# Editing a minibinder against a cryptic loci regulator 2 domain protein

The target is a cryptic loci regulator 2 N-terminal domain-containing protein from Aureobasidium, and the sequence shown may be just one domain of it.

Target sequence: MSTIKVDLSAPIYPSDGTGIVPNKPNERVEPDDEILRALSHALNRKMREAAKAGIIALRDELGTAEYDFVGNLPSGYTYVRRGRAAPDTRRDIRIYGHPSGGFFESGAKFMPHVVAMMMLYPSYCCCKLCEQMRAIDARA

Starting binder, a minibinder of 72 residues: MRFVAFLHLEKKNGDEIVLAVNRLKNGRLYVNPQDADDGDIIEIESNDPDEIAEAFGVDPDDVREALRRAFQ

Computed backbone of the complex, before any changes:
């Protein structure tokens, strides 16, 4: 078993992040390490599931390689925590920076977009925000 | 489409709403809120500040001013 360390902020990874956050008073920017751990978990789980189904072919070590995202999020992406109005004490996360101006609400939902950037094919991304952008652009 | 700006506006009940504004290829604006949960999003394609204001429950003069600043 091997672990591959990836710094998504490194210059070799393309990023479409805008660097723009709405700066809402109920949201606070958080350090990246928590969301990077969530991204690593989400990707490694997805790869294990695909390997069991026999449909993954990313590395020479298919189904045995694990990823450890280190450093920072892709350039232009910002991790925030969002408070909810009383009496709801639940706290959400948001990942801003997508070119649509939208956000991802979890590492699992951001993961397909991260993979598209790692694989150098962001224009083929199947994440919800990219699909919405393509659908809207097709109607315009 | 091209992201333009977030508009920070005030609803009639005093709560803040943040709208993302995108410009479409046809020149029209696509406006969507940043507070809605999945499946609750009301989105509008309109250049008309009165339509945008009605959709999101905000003052149309505030929409006019916010858009003016965003496109300066």
């Amino acid at each position: 078993m091997s672990t591959i360390k990836v710094d998504l902020s490194a210059p070799i990874y393309p990023s479409d992040g805008t660097g723009i956050v709405p700066n809402k008073p109920n949201e606070r920017v958080e350090p990246d390490d928590e969301i990077l751990r969530a991204l690593s978990h989400a990707l490694n789980r997805k790869m294990r599931e695909a390997a069991k189904a026999g449909i993954i072919a990313l590395r020479d070590e298919l189904g045995t390689a694990e990823y450890d995202f280190v450093g920072n999020l892709p350039s232009g992406y910002t991790y925030v925590r969002r408070g909810r109005a009383a009496p709801d004490t639940r706290r959400d996360i948001r990942i801003y920076g997508h070119p649509s101006g939208g956000f991802f609400e979890s590492g699992a939902k951001f993961m397909p977009h991260v993979v598209a950037m790692m694989m150098l094919y962001p224009s083929y991304c199947c994440c919800k925000l990219c699909e919405q952008m393509r659908a809207i652009d097709a109607r315009a | 489409m091209r992201f333009v700006a977030f508009l920070h506006l005030e609803k009639k009940n005093g709560d803040e709403i943040v709208l993302a504004v995108n410009r479409l290829k046809n020149g029209r604006l696509y406006v969507n809120p940043q507070d809605a949960d999945d499946g609750d999003i009301i989105e509008i394609e309109s250049n008309d500040p009165d339509e945008i204001a009605e959709a999101f429950g905000v003052d149309p003069d505030d929409v006019r001013e916010a858009l003016r600043r965003a496109f300066q």

The site on the target spans a loop from I20 to K24, a loop from P99 to F103, neighbouring strands, and a helix near the C-terminus that includes M133 and I136. Every structure and outcome here is a computer prediction of the interface, and none is a laboratory measurement.

Each candidate is made from the best design so far, called the parent, and compared with it. Edits always refer to binder residues.

## The binder's first strand and the loop after strand 3

Q: Is E10K predicted to be deleterious to binding?

A: Yes, severely, and the parent stays. The binder's E10, in strand 1, has no lasting contact with the target, yet with lysine there the model cannot place the binder reliably. The edit reverses a charge, but the contacts do not explain the result.

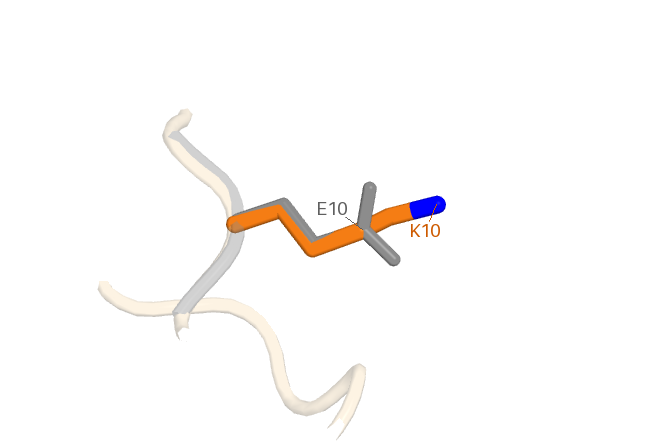
E10K overlaid on the parent's pose, with the old side chain gray and the new one orange; target residues, blue in these close-ups, are too distant to appear here. These views use one predicted model apiece and draw its polar contacts as dashes; only those that persist from model to model count as bonds in the text.

Q: The budget covers only candidates predicted to improve binding. Does A36P qualify?

A: It qualifies: predicted binding goes up, and this candidate becomes the parent. The binder's A36, in a loop, only grazes target R94, and the proline has no consistent contact at all. Proline restricts the backbone, so the gain may come from a better-organized loop.

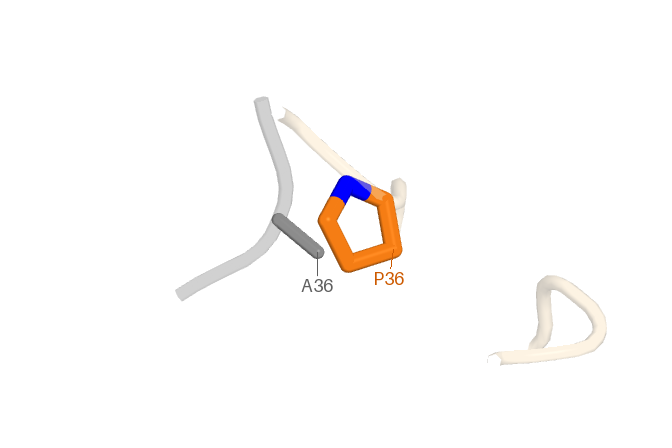
A36P, with no target residue near enough to draw.

## Facing the target's C-terminal helix

Q: Estimate whether M1N with L24Q improves, impairs or maintains binding.

A: The pair likely impairs it greatly, so the parent is kept. The binder's M1 lies against target S100, M133 and I136, and its backbone hydrogen-bonds to D137. The binder's L24, in strand 2, rests on target I136 and A140. With both made polar, no dependable complex emerges. This largely nonpolar patch probably suits amide side chains poorly, though neither edit is tested alone.

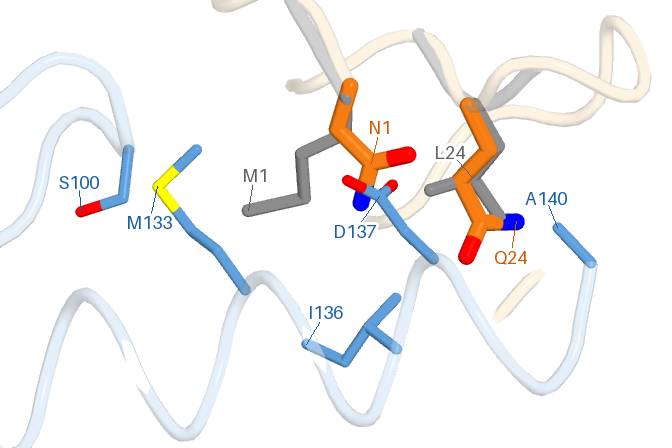
M1N and L24Q overlaid on the parent's pose, with target S100, M133, I136, D137 and A140.

## Around target K24 and P25

Q: True or false: with E10K and Q34N, the binder is predicted to bind less well than the parent.

A: False. Predicted binding improves, and both edits join A36P in the new parent. The binder's Q34, a loop residue, leans on target K24. The shorter N34 keeps that contact and hydrogen-bonds to K24 and to the backbone of target G101. The binder's K10 makes no lasting contact. The hydrogen bonds are a plausible explanation, but Q34N is never isolated, and E10K has been tried alone only on a different parent.

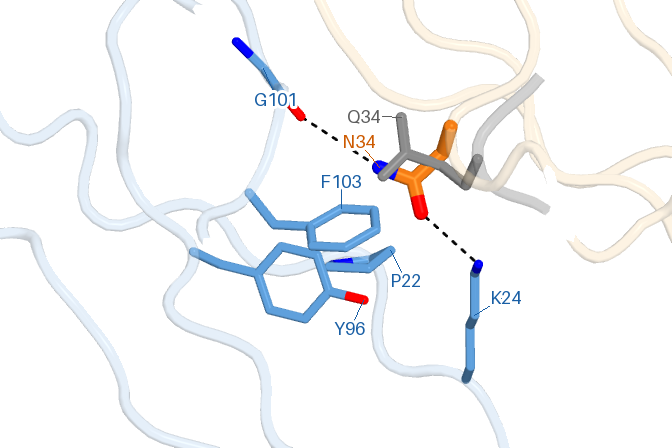
Q34N, with target P22, K24, Y96, G101 and F103.

Q: Could you say whether E16L tends to improve or spoil predicted binding?

A: It spoils it badly, and the edit is dropped. The binder's E16, in strand 2, only brushes target P25. With leucine, the binder's placement becomes uncertain. Losing a charge may matter, but so faint a contact does not account for the effect.

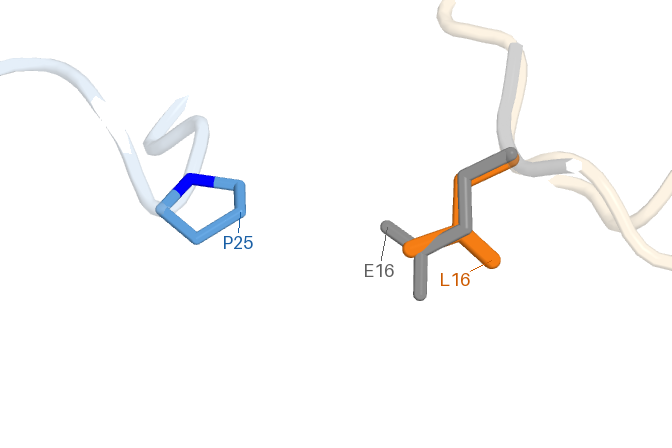
E16L, with target P25.

## Near target A140 and the I20 loop

Q: Is N26F expected to harm binding?

A: Yes, heavily, so the parent stands. The binder's N26 sits in a loop just within reach of target A140, the last residue of that chain. Phenylalanine leaves the model without a trustworthy arrangement. This edge may offer a large side chain little to settle against.

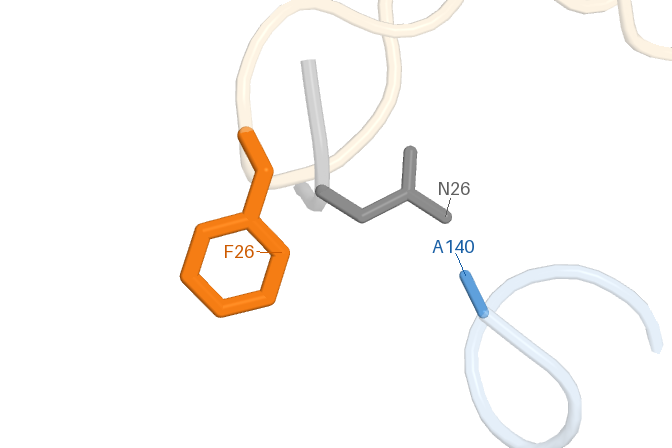
N26F overlaid on the parent's pose, with target A140.

Q: Does F6I with N26F earn a place in a budget reserved for predicted improvements?

A: It does not: predicted binding falls sharply, and neither edit is kept. The binder's F6, in strand 1, nestles against target I20, V21, P22 and G101, while its N26 skims A140. The candidate has no reliable docking. Isoleucine gives up a broad aromatic face, but N26F already has this effect alone, so F6I cannot be judged.

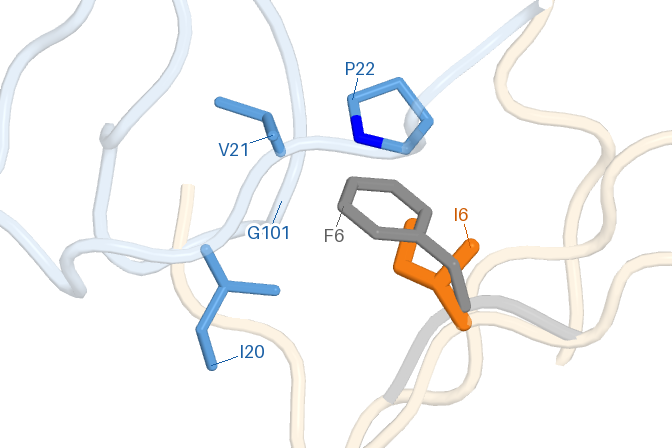
F6I overlaid on the parent's pose, with target I20, V21, P22 and G101.

Q: Is F3Y likely to improve, impair or maintain binding?

A: It likely impairs it severely, and the parent is unchanged. The binder's F3, in strand 1, presses against target I20, S100 and G101. Tyrosine adds only a hydroxyl, yet the model no longer finds a convincing complex. The ring may sit where a polar group is unwelcome.

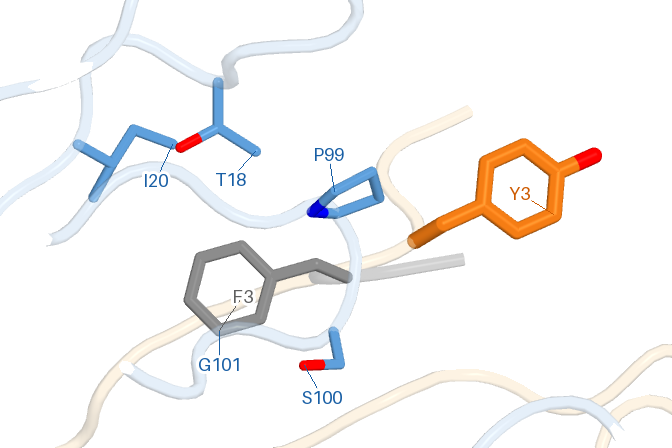
F3Y overlaid on the parent's pose, with target T18, I20, P99, S100 and G101.

Q: True or false: N26R leaves predicted binding weaker than the parent's.

A: True, much weaker, and it is discarded. Arginine replaces the binder asparagine that grazes target A140, and the placement again becomes unreliable. Both an aromatic and a charged replacement fare poorly, which suggests that size or loop shape matters here.

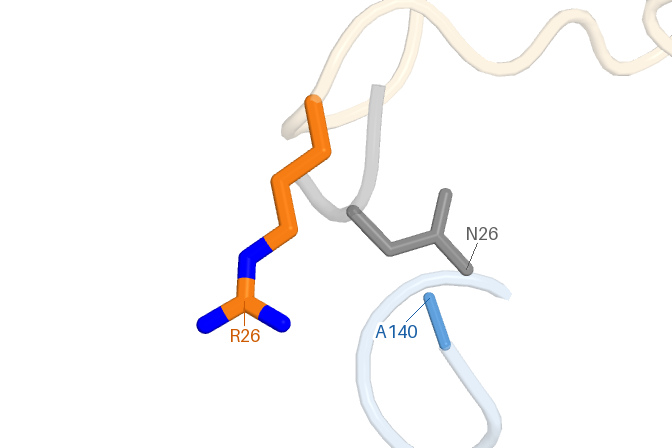
N26R overlaid on the parent's pose, with target A140.

Q: Does V18A tend to help or hurt predicted binding?

A: It hurts it greatly, so valine stays. The binder's V18, in strand 2, rests against target K24, whereas alanine hardly reaches K24 or P22. The binder shifts, losing the hydrogen bonds from its H8 to the target P22 backbone and from its N34 to target K24. Valine's bulk seems to hold these neighbours in position.

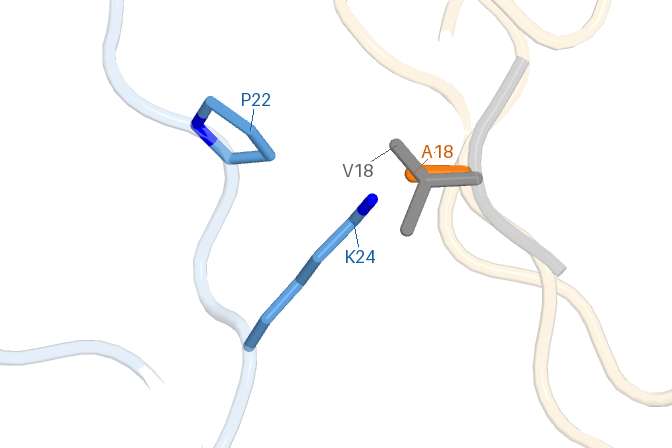
V18A, with target P22 and K24.

Q: Is F3S deleterious in the prediction?

A: Yes, strongly, and the parent is retained. Serine removes the binder ring that meets target I20, S100 and G101, and no dependable complex remains. Together with F3Y, this suggests that the position needs a side chain that is both bulky and nonpolar.

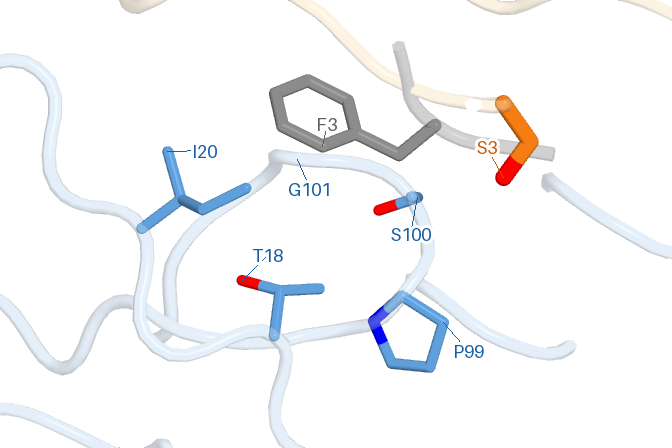
F3S overlaid on the parent's pose, with target T18, I20, P99, S100 and G101.

## Around target F103 and R94

Q: If only predicted gains are funded, does P36V qualify?

A: No. Predicted binding drops steeply, and proline stays. In the current parent, the binder's P36 lies against target F103, a contact it lacked when first introduced. Valine loses it despite being nonpolar too. Since proline also does better than alanine, its ring and backbone restraint probably count for more than hydrophobicity alone.

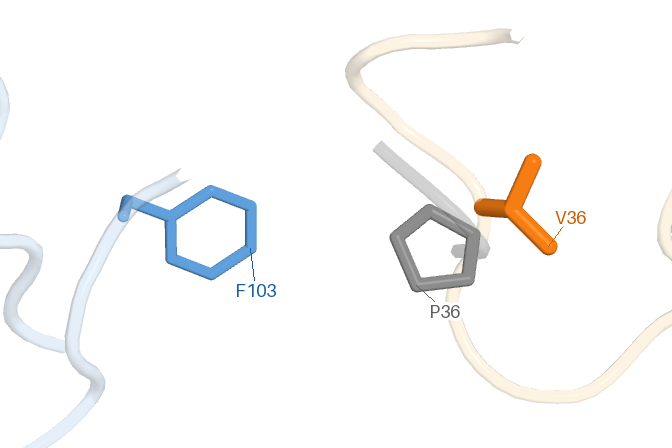
P36V, with target F103.

Q: Estimate the effect of D35S: does it improve, impair or maintain binding?

A: It likely impairs it greatly and is not carried forward. The binder's D35, in the same loop, forms salt bridges with target K24, R82 and R94. With serine, the model cannot settle the binder on the target. A short, neutral side chain presumably cannot replace a carboxylate in this positive cluster.

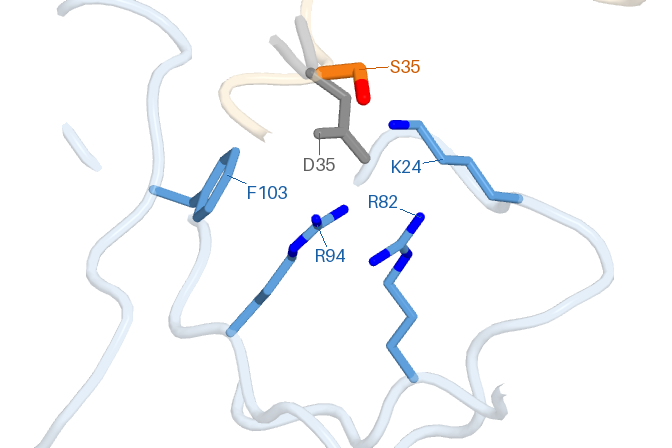
D35S, with target K24, R82, R94 and F103.

## The binder's sheet and the target's G101 loop

Q: True or false: with A20R, the binder is expected to bind less well than the parent.

A: False. It is predicted to bind better and becomes the new parent. The binder's A20, in strand 2, has no persistent contact. Arginine reaches target G101 and G102, lies along them and hydrogen-bonds to the G101 backbone. Glycines leave their backbone accessible, which probably suits a long hydrogen-bond donor. The gain comes even though the binder's N34 loses its hydrogen bond to target K24.

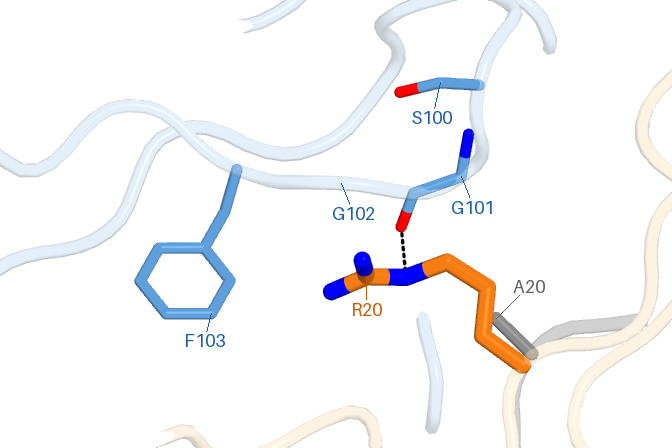
A20R, with target S100, G101, G102 and F103.

Q: Would you expect V4I to improve or spoil binding?

A: It is predicted to spoil it badly, so the parent stays. The binder's V4, in strand 1, has no regular contact with the target, yet one extra methylene leaves the docking uncertain. The contacts offer no explanation.

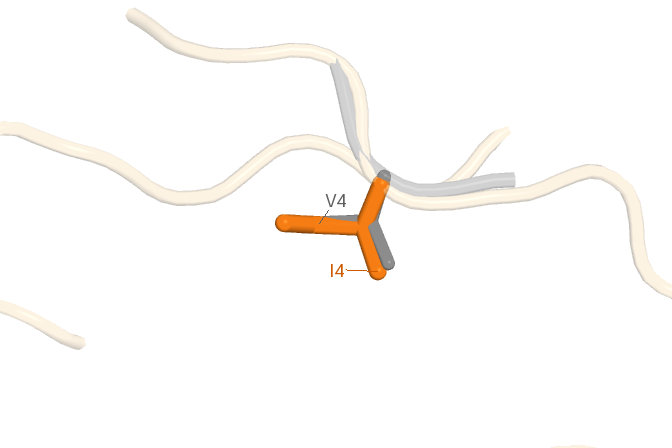
V4I overlaid on the parent's pose, with no target residue near enough to draw.

Q: Is F6Y with D37S predicted to be deleterious?

A: Yes, and neither edit is kept. The binder's F6 now touches target I20, V21, P22, Y96 and G101. Tyrosine retains P22 and G101 and hydrogen-bonds to the G101 backbone, but gives up the rest. In the binder's loop, S37 loses the faint contact of D37 with target R82. The binder's F3 also leaves target I20 for D16 and T18, while its H8 comes to rest against target P22. Lost nonpolar contact may outweigh the new bond, but the edits cannot be separated.

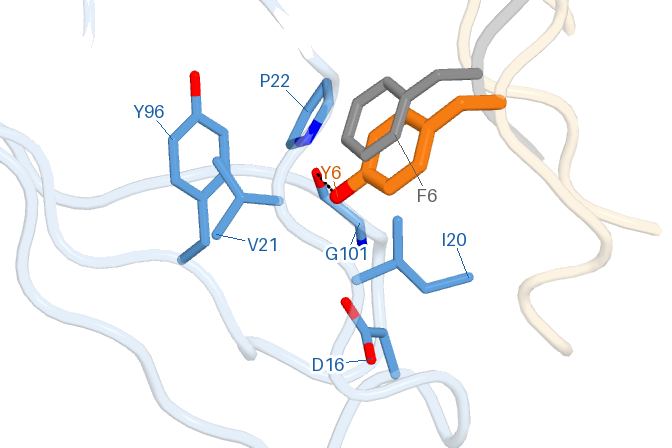
F6Y, with target D16, I20, V21, P22, Y96 and G101.

Q: Does V4I with F6Y qualify for a budget limited to predicted improvements?

A: It does not: predicted binding goes down, and the parent stands. The binder's I4 grazes target T18. Its Y6 keeps target I20, P22 and G101 and again bonds to the G101 backbone, but loses V21 and Y96. The binder's F3 again trades target I20 for D16 and T18, and its M1 gains contact with target D137.

The recurring F3 change points toward the shared tyrosine, although F6Y is never tested alone. The decline is milder than with V4I by itself, so the effect of that edit appears to depend on its surroundings.

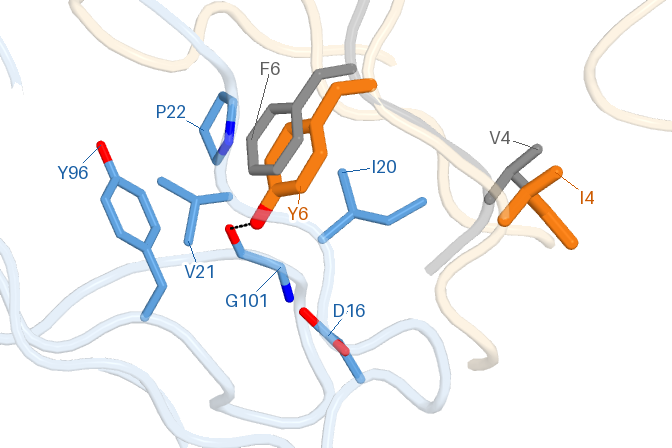
F6Y and V4I, with target D16, I20, V21, P22, Y96 and G101.

## The whole interface

The best design carries E10K, A20R, Q34N and A36P. It is predicted to bind far better than the starting binder, with a confidently modelled interface.

Final sequence: MRFVAFLHLKKKNGDEIVLRVNRLKNGRLYVNPNDPDDGDIIEIESNDPDEIAEAFGVDPDDVREALRRAFQ

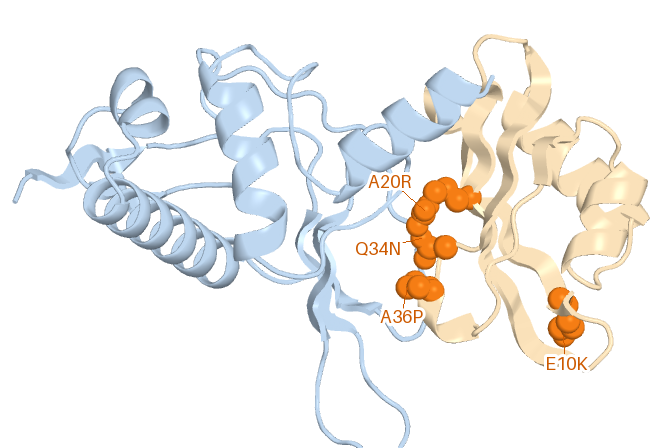
The whole final complex, with the target pale blue, the binder pale orange and the side chains that differ from the start as orange spheres.

## What this target wants from a binder

The predictions favor nonpolar side chains against the target's I20 loop and G101: phenylalanine at binder positions 3 and 6, with valine at 18 against target K24. They also favor keeping binder M1 and L24 at the target's C-terminal end, where binder Y30 lies against I136, though the evidence covers M1 and L24 only as a pair.

Among polar contacts, the predictions favor an acid at binder position 35 for target K24, R82 and R94, and arginine at 20 for the G101 backbone. Binder H8 and N22 hydrogen-bond to the backbones of target P22 and S100, but neither is edited. Proline is favored at binder position 36, against target F103. Binder N34 ends up hydrogen-bonded to target Y96, and its separate contribution, like that of K10, is unknown.

The predictions argue against shrinking binder V18, neutralizing D35, adding a hydroxyl at position 3 and possibly 6, or placing a large side chain at 26. Binder positions with little contact, such as 4 and 16, also call for caution, since edits there can upset the whole modelled complex.